Mutations in a minibinder against a Leptospira helix-turn-helix protein

The target is a DNA-binding helix-turn-helix protein from Leptospira alstonii, or possibly one domain of it.

Target sequence: MEEKLNSFIEAKQYRDSNFRLSDLSLHLGISLHQTSCYLNQHKGISFNDFINHFRIEEAKRIILKSNHNINLNDIALASGFNSYTSFHRSFKKITGISPSRFGKASGGAP

Starting minibinder: MSEDEKEVILQLNKLFPAVRAEDKASKKDDSELSKKYEKEIHKAISKLKKYFVKKGKMSEEEFDDRIFDLIDFFLKLFN

In silico complex, binder last:
């Protein structure tokens, strides 16, 4: 089970904004209910929290690698979010600060 | 009350129930329902931003900080 989760993460399938709980269920070879239970019991998180954790880590990497001004809406889409609103909510929930403030602090620019 | 103020109140009345509904859907792993309410949240925030930012009342960054802090506070009231 953990090995199949690791292969999903390594393949960066979380970048697909259409990736669903059913897709993870198929990847793991278990039912939707079993997939949800596995994440809640073994990871203590929902599917959305699971997938968004990896999407936000990807967004942080894109921001840190940028030497020029990349639109945060474009980063949200590249990371797998459907909207800037969902991106901003998840980013702040996970990192404690807004994407804009993270970019300013990590990029060394005002 | 002005038409702009009526619109702001209307959007707030749409925003907060959608936020609570999205939170419940996400916690039940109902991804499709969660995505539906995320669209409603986004739409309401966009209309509020147009009023507060375009009218010069605050910067976009300040609005984003305040609105997402307010949403977080609202959810904590009911947990």
């Amino acid at each position: 089970m953990e090995e199949k989760l690791n292969s999903f993460i390594e393949a960066k399938q979380y970048r697909d904004s259409n990736f669903r709980l059913s897709d993870l269920s198929l990847h793991l070879g278990i039912s939707l209910h079993q997939t949800s239970c596995y994440l809640n019991q073994h990871k203590g998180i929902s599917f959305n929290d699971f997938i968004n954790h990896f999407r936000i880590e990807e967004a942080k990497r894109i921001i840190l690698k940028s030497n020029h001004n990349i639109n945060l809406n474009d980063i949200a889409l590249a990371s797998g979010f459907n909207s800037y609103t969902s991106f901003h909510r998840s980013f702040k929930k996970i990192t404690g600060i807004s994407p804009s403030r993270f970019g300013k602090a990590s990029g060394g620019a005002p | 009350m002005s038409e702009d103020e009526k619109e702001v109140i209307l959007q707030l009345n749409k925003l907060f129930p959608a936020v609570r509904a999205e939170d419940k859907a996400s916690k039940k792993d109902d991804s499709e329902l969660s995505k539906k309410y995320e669209k409603e949240i986004h739409k309401a925030i966009s209309k509020l931003k147009k009023y507060f930012v375009k009218k010069g009342k605050m910067s976009e960054e300040e609005f984003d900080d305040r609105i997402f802090d307010l949403i977080d506070f609202f959810l904590k009231l009911f947990n």

All structures here are computed rather than measured, as is every judgment of whether a mutation strengthens, weakens or maintains binding.

The first variant carries D29E. In the starting design, which serves as the parent, Asp29 sits in a binder loop. It hydrogen bonds to the target's Ser36, Asn40 and Phe47 backbone, and rests against Ser36, Ser46 and Phe47. The mutation is predicted to be severely damaging and is not kept. No reliable bound structure emerges. Glutamate preserves the charge, but its extra methylene probably carries the carboxylate out of register with these partners.

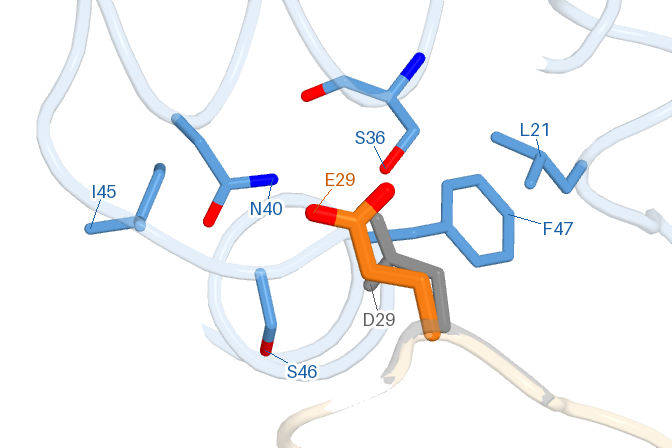
D29E laid onto the parent's pose near target Ser36, Asn40 and Phe47, with the old side chain gray, the new one orange and target residues blue. The close-ups each come from a single predicted structure, whose polar contacts are dashed; the text follows the consensus of the predictions, so the two can differ.

E61K reverses a charge in the binder's third helix, where Glu61 forms a salt bridge with target Lys104. This is expected to reduce affinity sharply, and the parent stands. The variant cannot be placed on the target with confidence. A likely cause is repulsion, since the lysine would face a positive patch that includes Arg101 and Lys104.

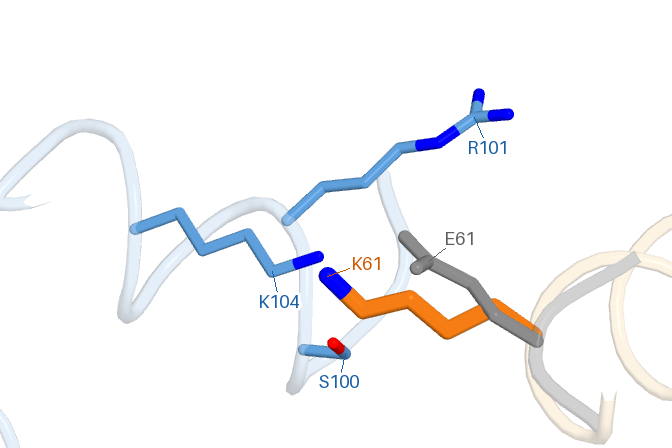
E61K laid onto the parent's pose, with target Ser100, Arg101 and Lys104.

In the second helix, E32D shortens a glutamate that pairs with Arg20 in a target loop. The change is computed to be favorable, and this variant becomes the parent. Asp32 makes the same salt bridge, so no new partner accounts for the gain. A side chain with fewer rotatable bonds may give up less freedom when it forms the pair.

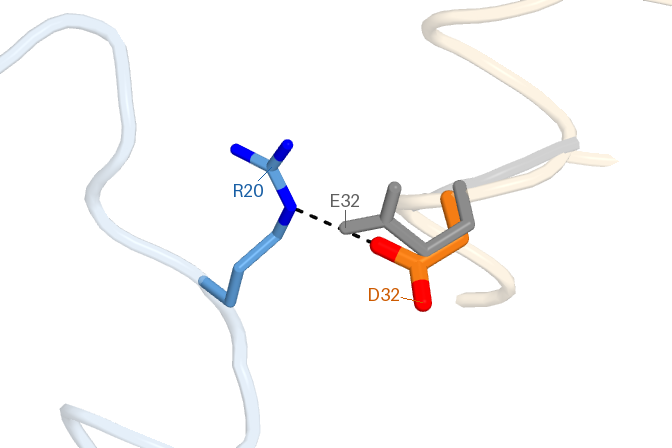
E32D beside target Arg20.

V19A trims a first-helix valine that only grazes target Arg89. The variant is a much poorer predicted binder and is set aside. Ala19 has no lasting contact with the target, and packing disappears elsewhere: binder Asp29, Ser31 and His42 no longer lie against target Ser36, Phe47 and Ser83, respectively. These scattered losses suggest that valine helps support the binder's shape.

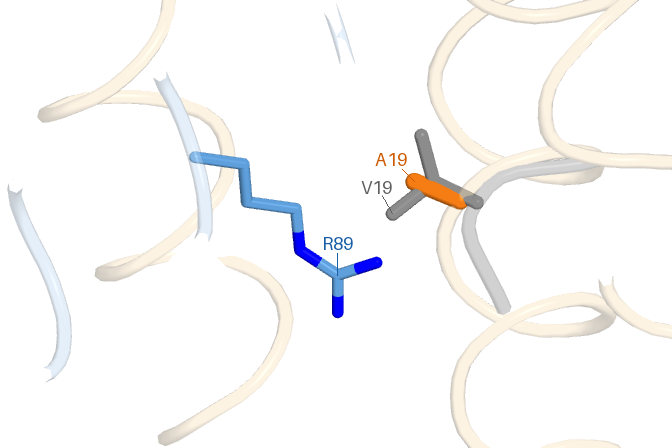
V19A with target Arg89.

F68Y adds a hydroxyl to a third-helix ring that lies against Thr85, His88 and Arg89 on a target helix. Binding is predicted to diminish greatly, so Phe68 stays. The calculation yields no dependable complex. The ring may fit too closely to accept another atom, particularly a polar one that needs a hydrogen-bonding partner.

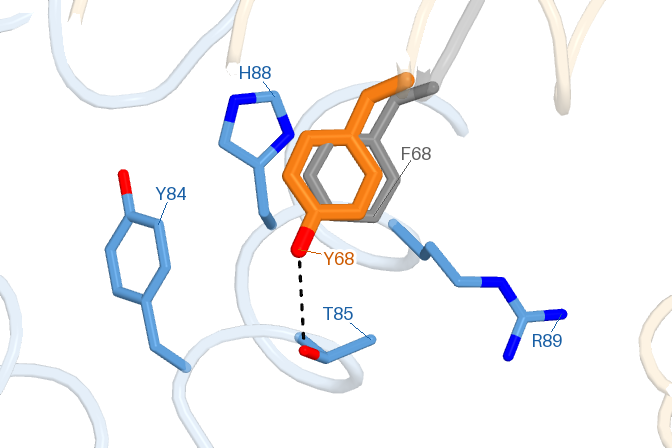
F68Y among target Tyr84, Thr85, His88 and Arg89.

E38G removes a second-helix side chain that brushes target Ser86. It is computed to be highly unfavorable and is dropped. The binder shifts on the target, leaving Gly38 in faint contact with Ser83. Binder Ser31 gains hydrogen bonds to target Asn18 and Asn82, and binder Ser34 meets Asn82. However, binder Glu22, Ser26 and Asp29 lose their bonds to target Arg89, Asn48 and Ser36, respectively. Glycine favors helices poorly, and a looser helix could explain the rearrangement.

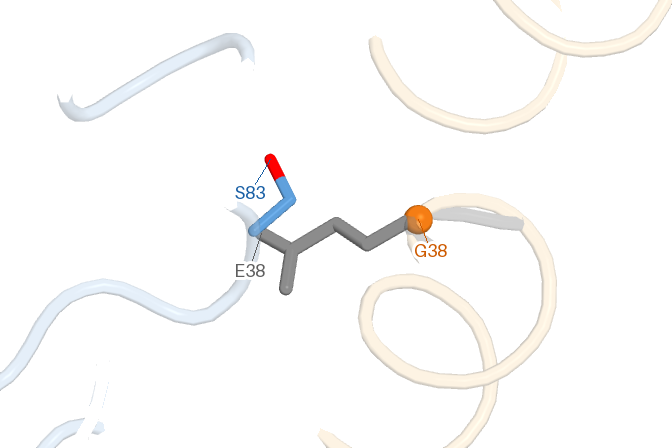
E38G near target Ser83, with the old binder laid onto the new pose.

D29N replaces the loop carboxylate with an amide of similar size. In the current parent, Asp29 hydrogen bonds to target Ser36 and the Phe47 backbone and nestles against Ser36, Ser46 and Phe47. A large reduction in affinity is expected, and aspartate is retained. Asn29 keeps both hydrogen bonds but loses the close packing. Binder Asp32 and Lys35 also part from target Arg20, breaking the Asp32 salt bridge. The neutral amide may anchor the loop less firmly than a carboxylate does.

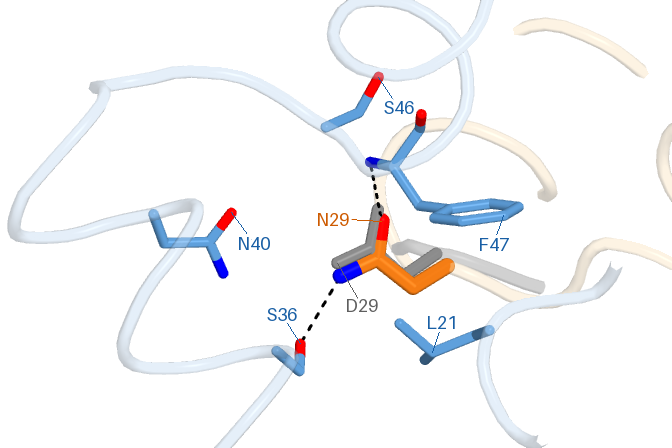
D29N with target Leu21, Ser36, Asn40, Ser46 and Phe47.

K35L alters a second-helix lysine that donates a hydrogen bond to the backbone of target Ser17 while lying near the similarly charged Arg20. The mutation is predicted to boost binding and joins E32D in the parent. Leu35 gives up the hydrogen bond and settles against Asn82 in a target loop. Relief of repulsion, together with the new packing, plausibly outweighs the lost bond.

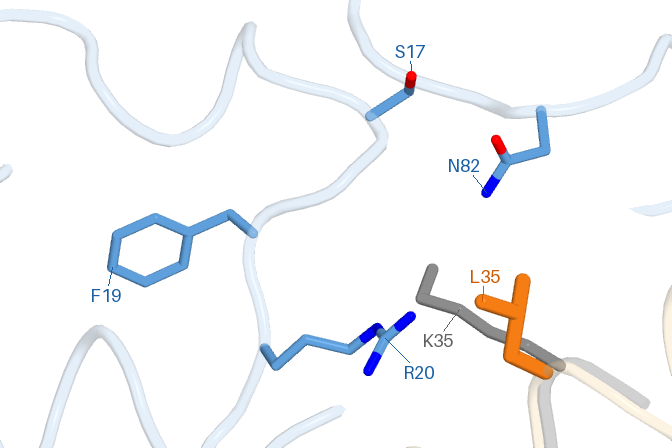
K35L with target Ser17, Phe19, Arg20 and Asn82.

E22D shortens the first-helix acid that makes a salt bridge with target Arg89. The result is a poorer predicted binder, which is not carried forward. Asp22 still reaches Arg89, but a salt bridge present in the parent, between binder Asp72 and target Lys92, disappears. Holding the arginine with a shorter side chain may pull the binder slightly out of position. The exchange that suits position 32 thus does not transfer to this site.

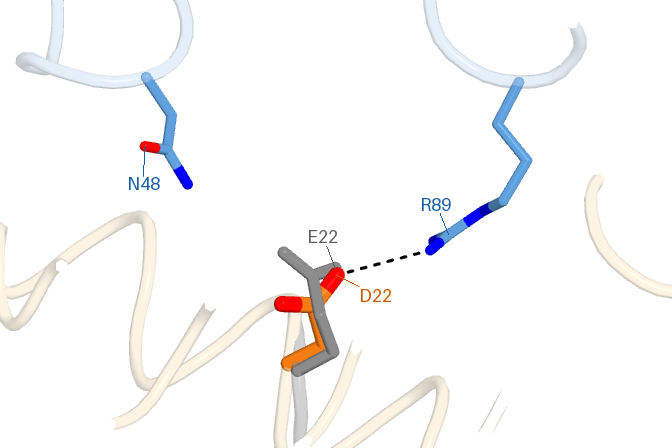
E22D with target Asn48 and Arg89.

I45V removes one carbon from a second-helix isoleucine that makes only glancing contact with target Thr85. This is expected to enhance affinity, and the variant takes over as parent. Val45 packs against Thr85, and binder Leu35 gains contact with target Arg20. The smaller side chain seems to let the helix sit more snugly on the target.

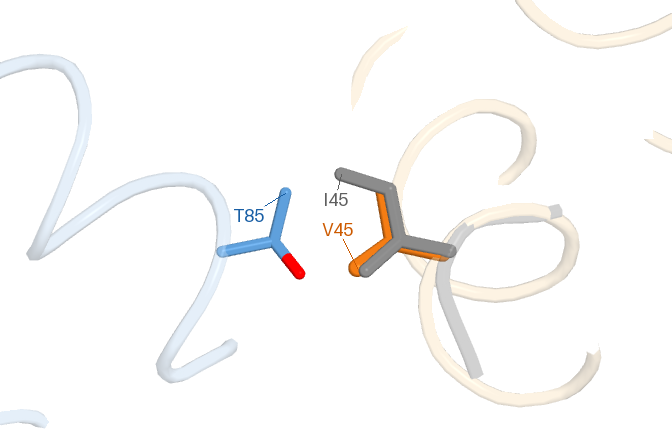
I45V beside target Thr85.

E61Q neutralizes Glu61, which in this parent hydrogen bonds to target Ser100 as well as pairing with Lys104. The mutation is predicted to be tolerated, leaving binding about the same, and the parent is unchanged. Gln61 touches both residues only lightly, and binder Leu35 loses its contact with target Arg20. The salt bridge therefore appears dispensable, which suggests that the predicted harm of E61K comes mainly from adding a positive charge.

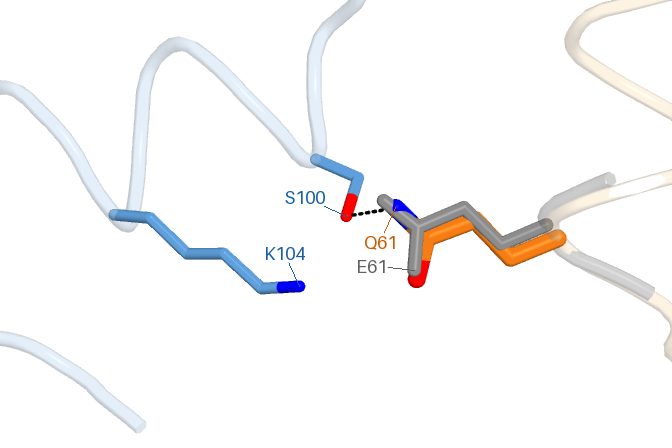
E61Q with target Ser100 and Lys104.

F68W enlarges the ring that rests on target Thr85, His88 and Arg89. The computed effect is strongly unfavorable, and the variant is discarded. Trp68 keeps Thr85 and Arg89 but loses His88, which now meets binder Asp64. The salt bridge from binder Asp72 to target Lys92 also breaks. Taken with F68Y, this points to a site with room for a phenyl ring and little more.

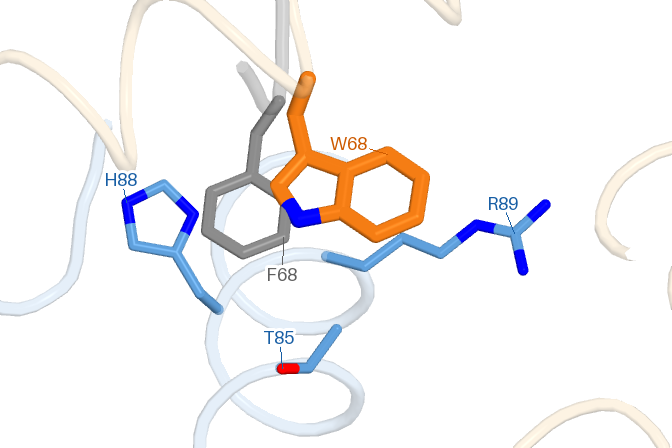
F68W with target Thr85, His88 and Arg89.

D29Y puts an aromatic ring in place of the loop aspartate that bonds to target Ser36 and the Phe47 backbone. It is predicted to diminish binding, though less drastically than D29E or D29N did, and is not adopted. Tyr29 lies against the target's Asn40, Ile45 and Ser46 without either hydrogen bond. Binder Glu38 gains a salt bridge to target Arg89, but binder Ser26 loses its bond to target Asn48, and binder Ser31 loses contact with target Leu21 and Phe47. The ring's broad surface may partly compensate for the missing polar network.

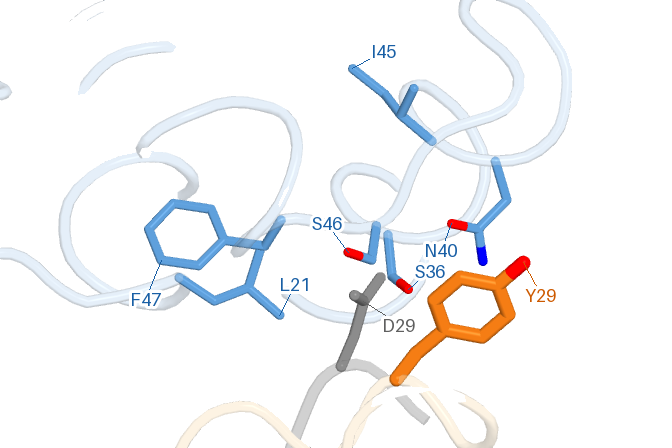
D29Y with the target's Leu21, Ser36, Asn40, Ile45, Ser46 and Phe47.

D72P places proline in the third helix, where Asp72 forms a salt bridge with target Lys92. Affinity is expected to fall steeply, and the parent remains. Pro72 makes no persistent contact. Binder Ser26 packs on target Asn48 and the Asp65 backbone bonds to target Lys92, while binder Ser31 and Leu35 lose contacts with target Leu21 and Arg20. Proline both removes the charge and lacks the backbone NH that a helix needs, so the salt bridge's own share of the loss is unclear.

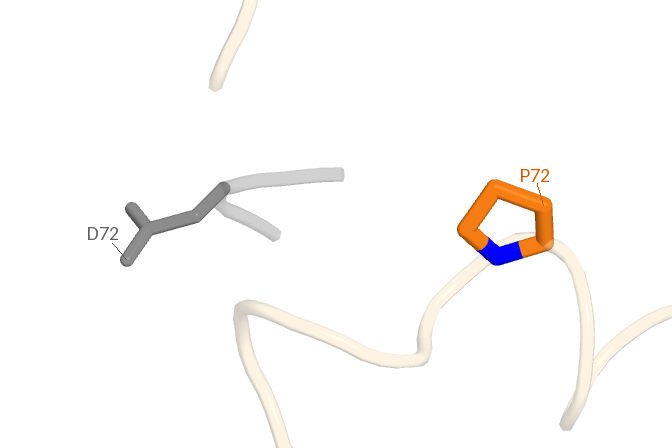
D72P, with the old binder laid onto the new pose and no target residue near enough to draw.

V45L exchanges the binder valine that sits against target Thr85 for leucine. This variant is a far poorer predicted binder, so valine is kept. No credible binding arrangement is found. Leucine branches farther from the backbone and may crowd the threonine. The order of valine, then isoleucine, then leucine suggests that a compact, beta-branched shape matters more than added hydrophobic surface.

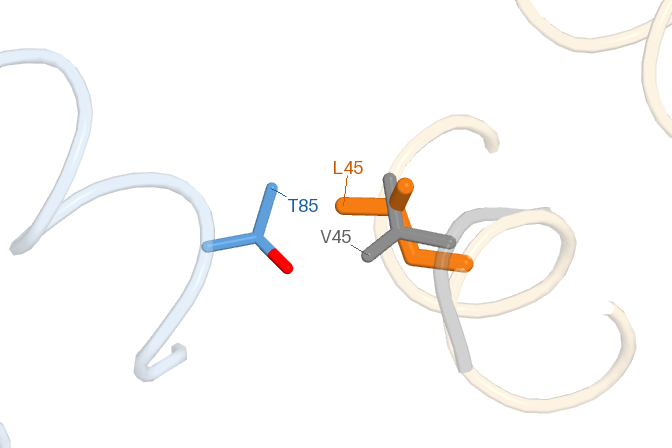
V45L laid onto the parent's pose, beside target Thr85.

H42Y changes a second-helix histidine that contacts target Ser83 and Thr85 and hydrogen bonds to the latter. It is predicted to be very damaging and is left behind. Tyr42 packs against both residues but makes no hydrogen bond. Binder Leu35 also separates from target Asn82, and binder Asp72 from target Lys92. Histidine probably suits the site because its small ring packs and offers a well-placed nitrogen at the same time.

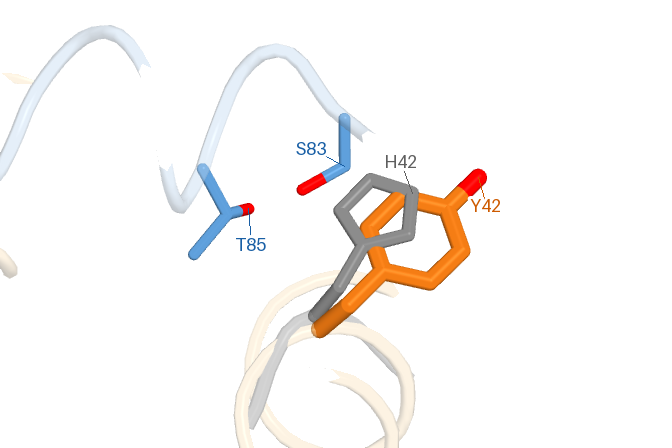
H42Y with target Ser83 and Thr85.

E22R substitutes arginine for the binder glutamate paired with target Arg89. The mutation is computed to be markedly unfavorable, and Glu22 is preserved. The variant has no convincing bound pose. An attractive pair would become two neighboring positive groups, which may explain why the predicted penalty exceeds that of E22D, where the charge survives.

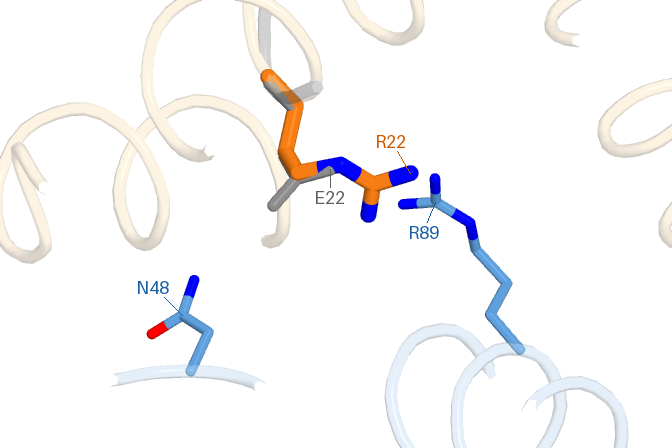
E22R laid onto the parent's pose, with target Asn48 and Arg89.

I71H introduces a polar ring in the third helix, where Ile71 just reaches target Arg89. The prediction is for greatly diminished binding, and the mutation is rejected. His71 holds no steady contact with the target. Binder Ser26, Asp64 and Asp65 pick up contacts, but binder Leu35, Phe68 and Asp72 lose theirs with target Asn82, His88 and Lys92, respectively. Like Val19, Ile71 may matter chiefly for the packing that positions other binder residues.

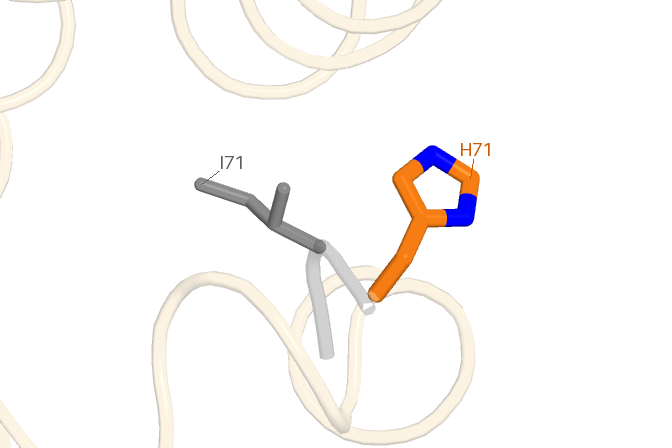
I71H, with the old binder laid onto the new pose and no target residue within drawing range.

S34L replaces a second-helix serine that hydrogen bonds to target Asn48. It is expected to reduce affinity and is not retained. Leu34 leans on Asn48 but cannot bond to its amide, and binder Ser31 loses its packing against target Phe47. A small hydroxyl-bearing side chain appears to match this polar spot better than a bulky hydrocarbon.

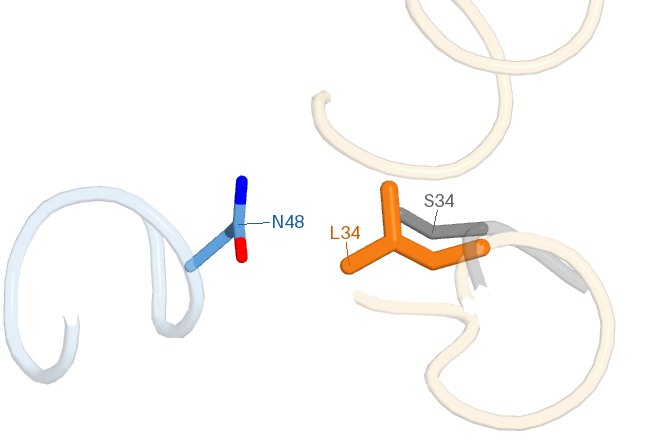
S34L beside target Asn48.

The best design overall is E32D+K35L+I45V. It is a much better predicted binder than the starting design, and its interface is modelled with confidence.

Final sequence: MSEDEKEVILQLNKLFPAVRAEDKASKKDDSDLSLKYEKEIHKAVSKLKKYFVKKGKMSEEEFDDRIFDLIDFFLKLFN

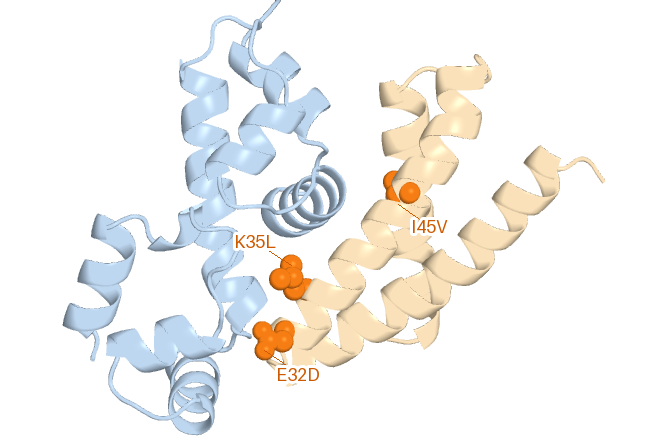
The final complex, with the target pale blue, the binder pale orange and the side chains that differ from the start shown as orange spheres.

For this target, the predictions favor acidic binder residues opposite its basic ones: Glu22 for Arg89, Asp32 for Arg20, Asp65 for Arg101, and Asp69 and Asp72 for Lys92. Length matters, with glutamate preferred at binder position 22 and aspartate at 32. Position 61 accepts glutamate or glutamine. Positive charge is disfavored at 22 and 61, and at 35 leucine is preferred to lysine, packing against target Arg20 and Asn82.

Around target Thr85, the predictions favor closely fitted binder side chains: histidine at 42, valine at 45 and phenylalanine at 68, with every larger alternative tried faring worse. The binder loop is best served by Asp29, bonding to target Ser36 and the Phe47 backbone. Nearby, binder Ser26 and Ser34 supply hydrogen bonds to target Asn48, and binder Ser31 meets target Leu21 and Phe47. The predictions also favor keeping the binder's hydrophobic Val19 and Ile71, despite their slight contact with the target, and avoiding glycine at 38 and proline at 72, where either is likely to disturb a helix.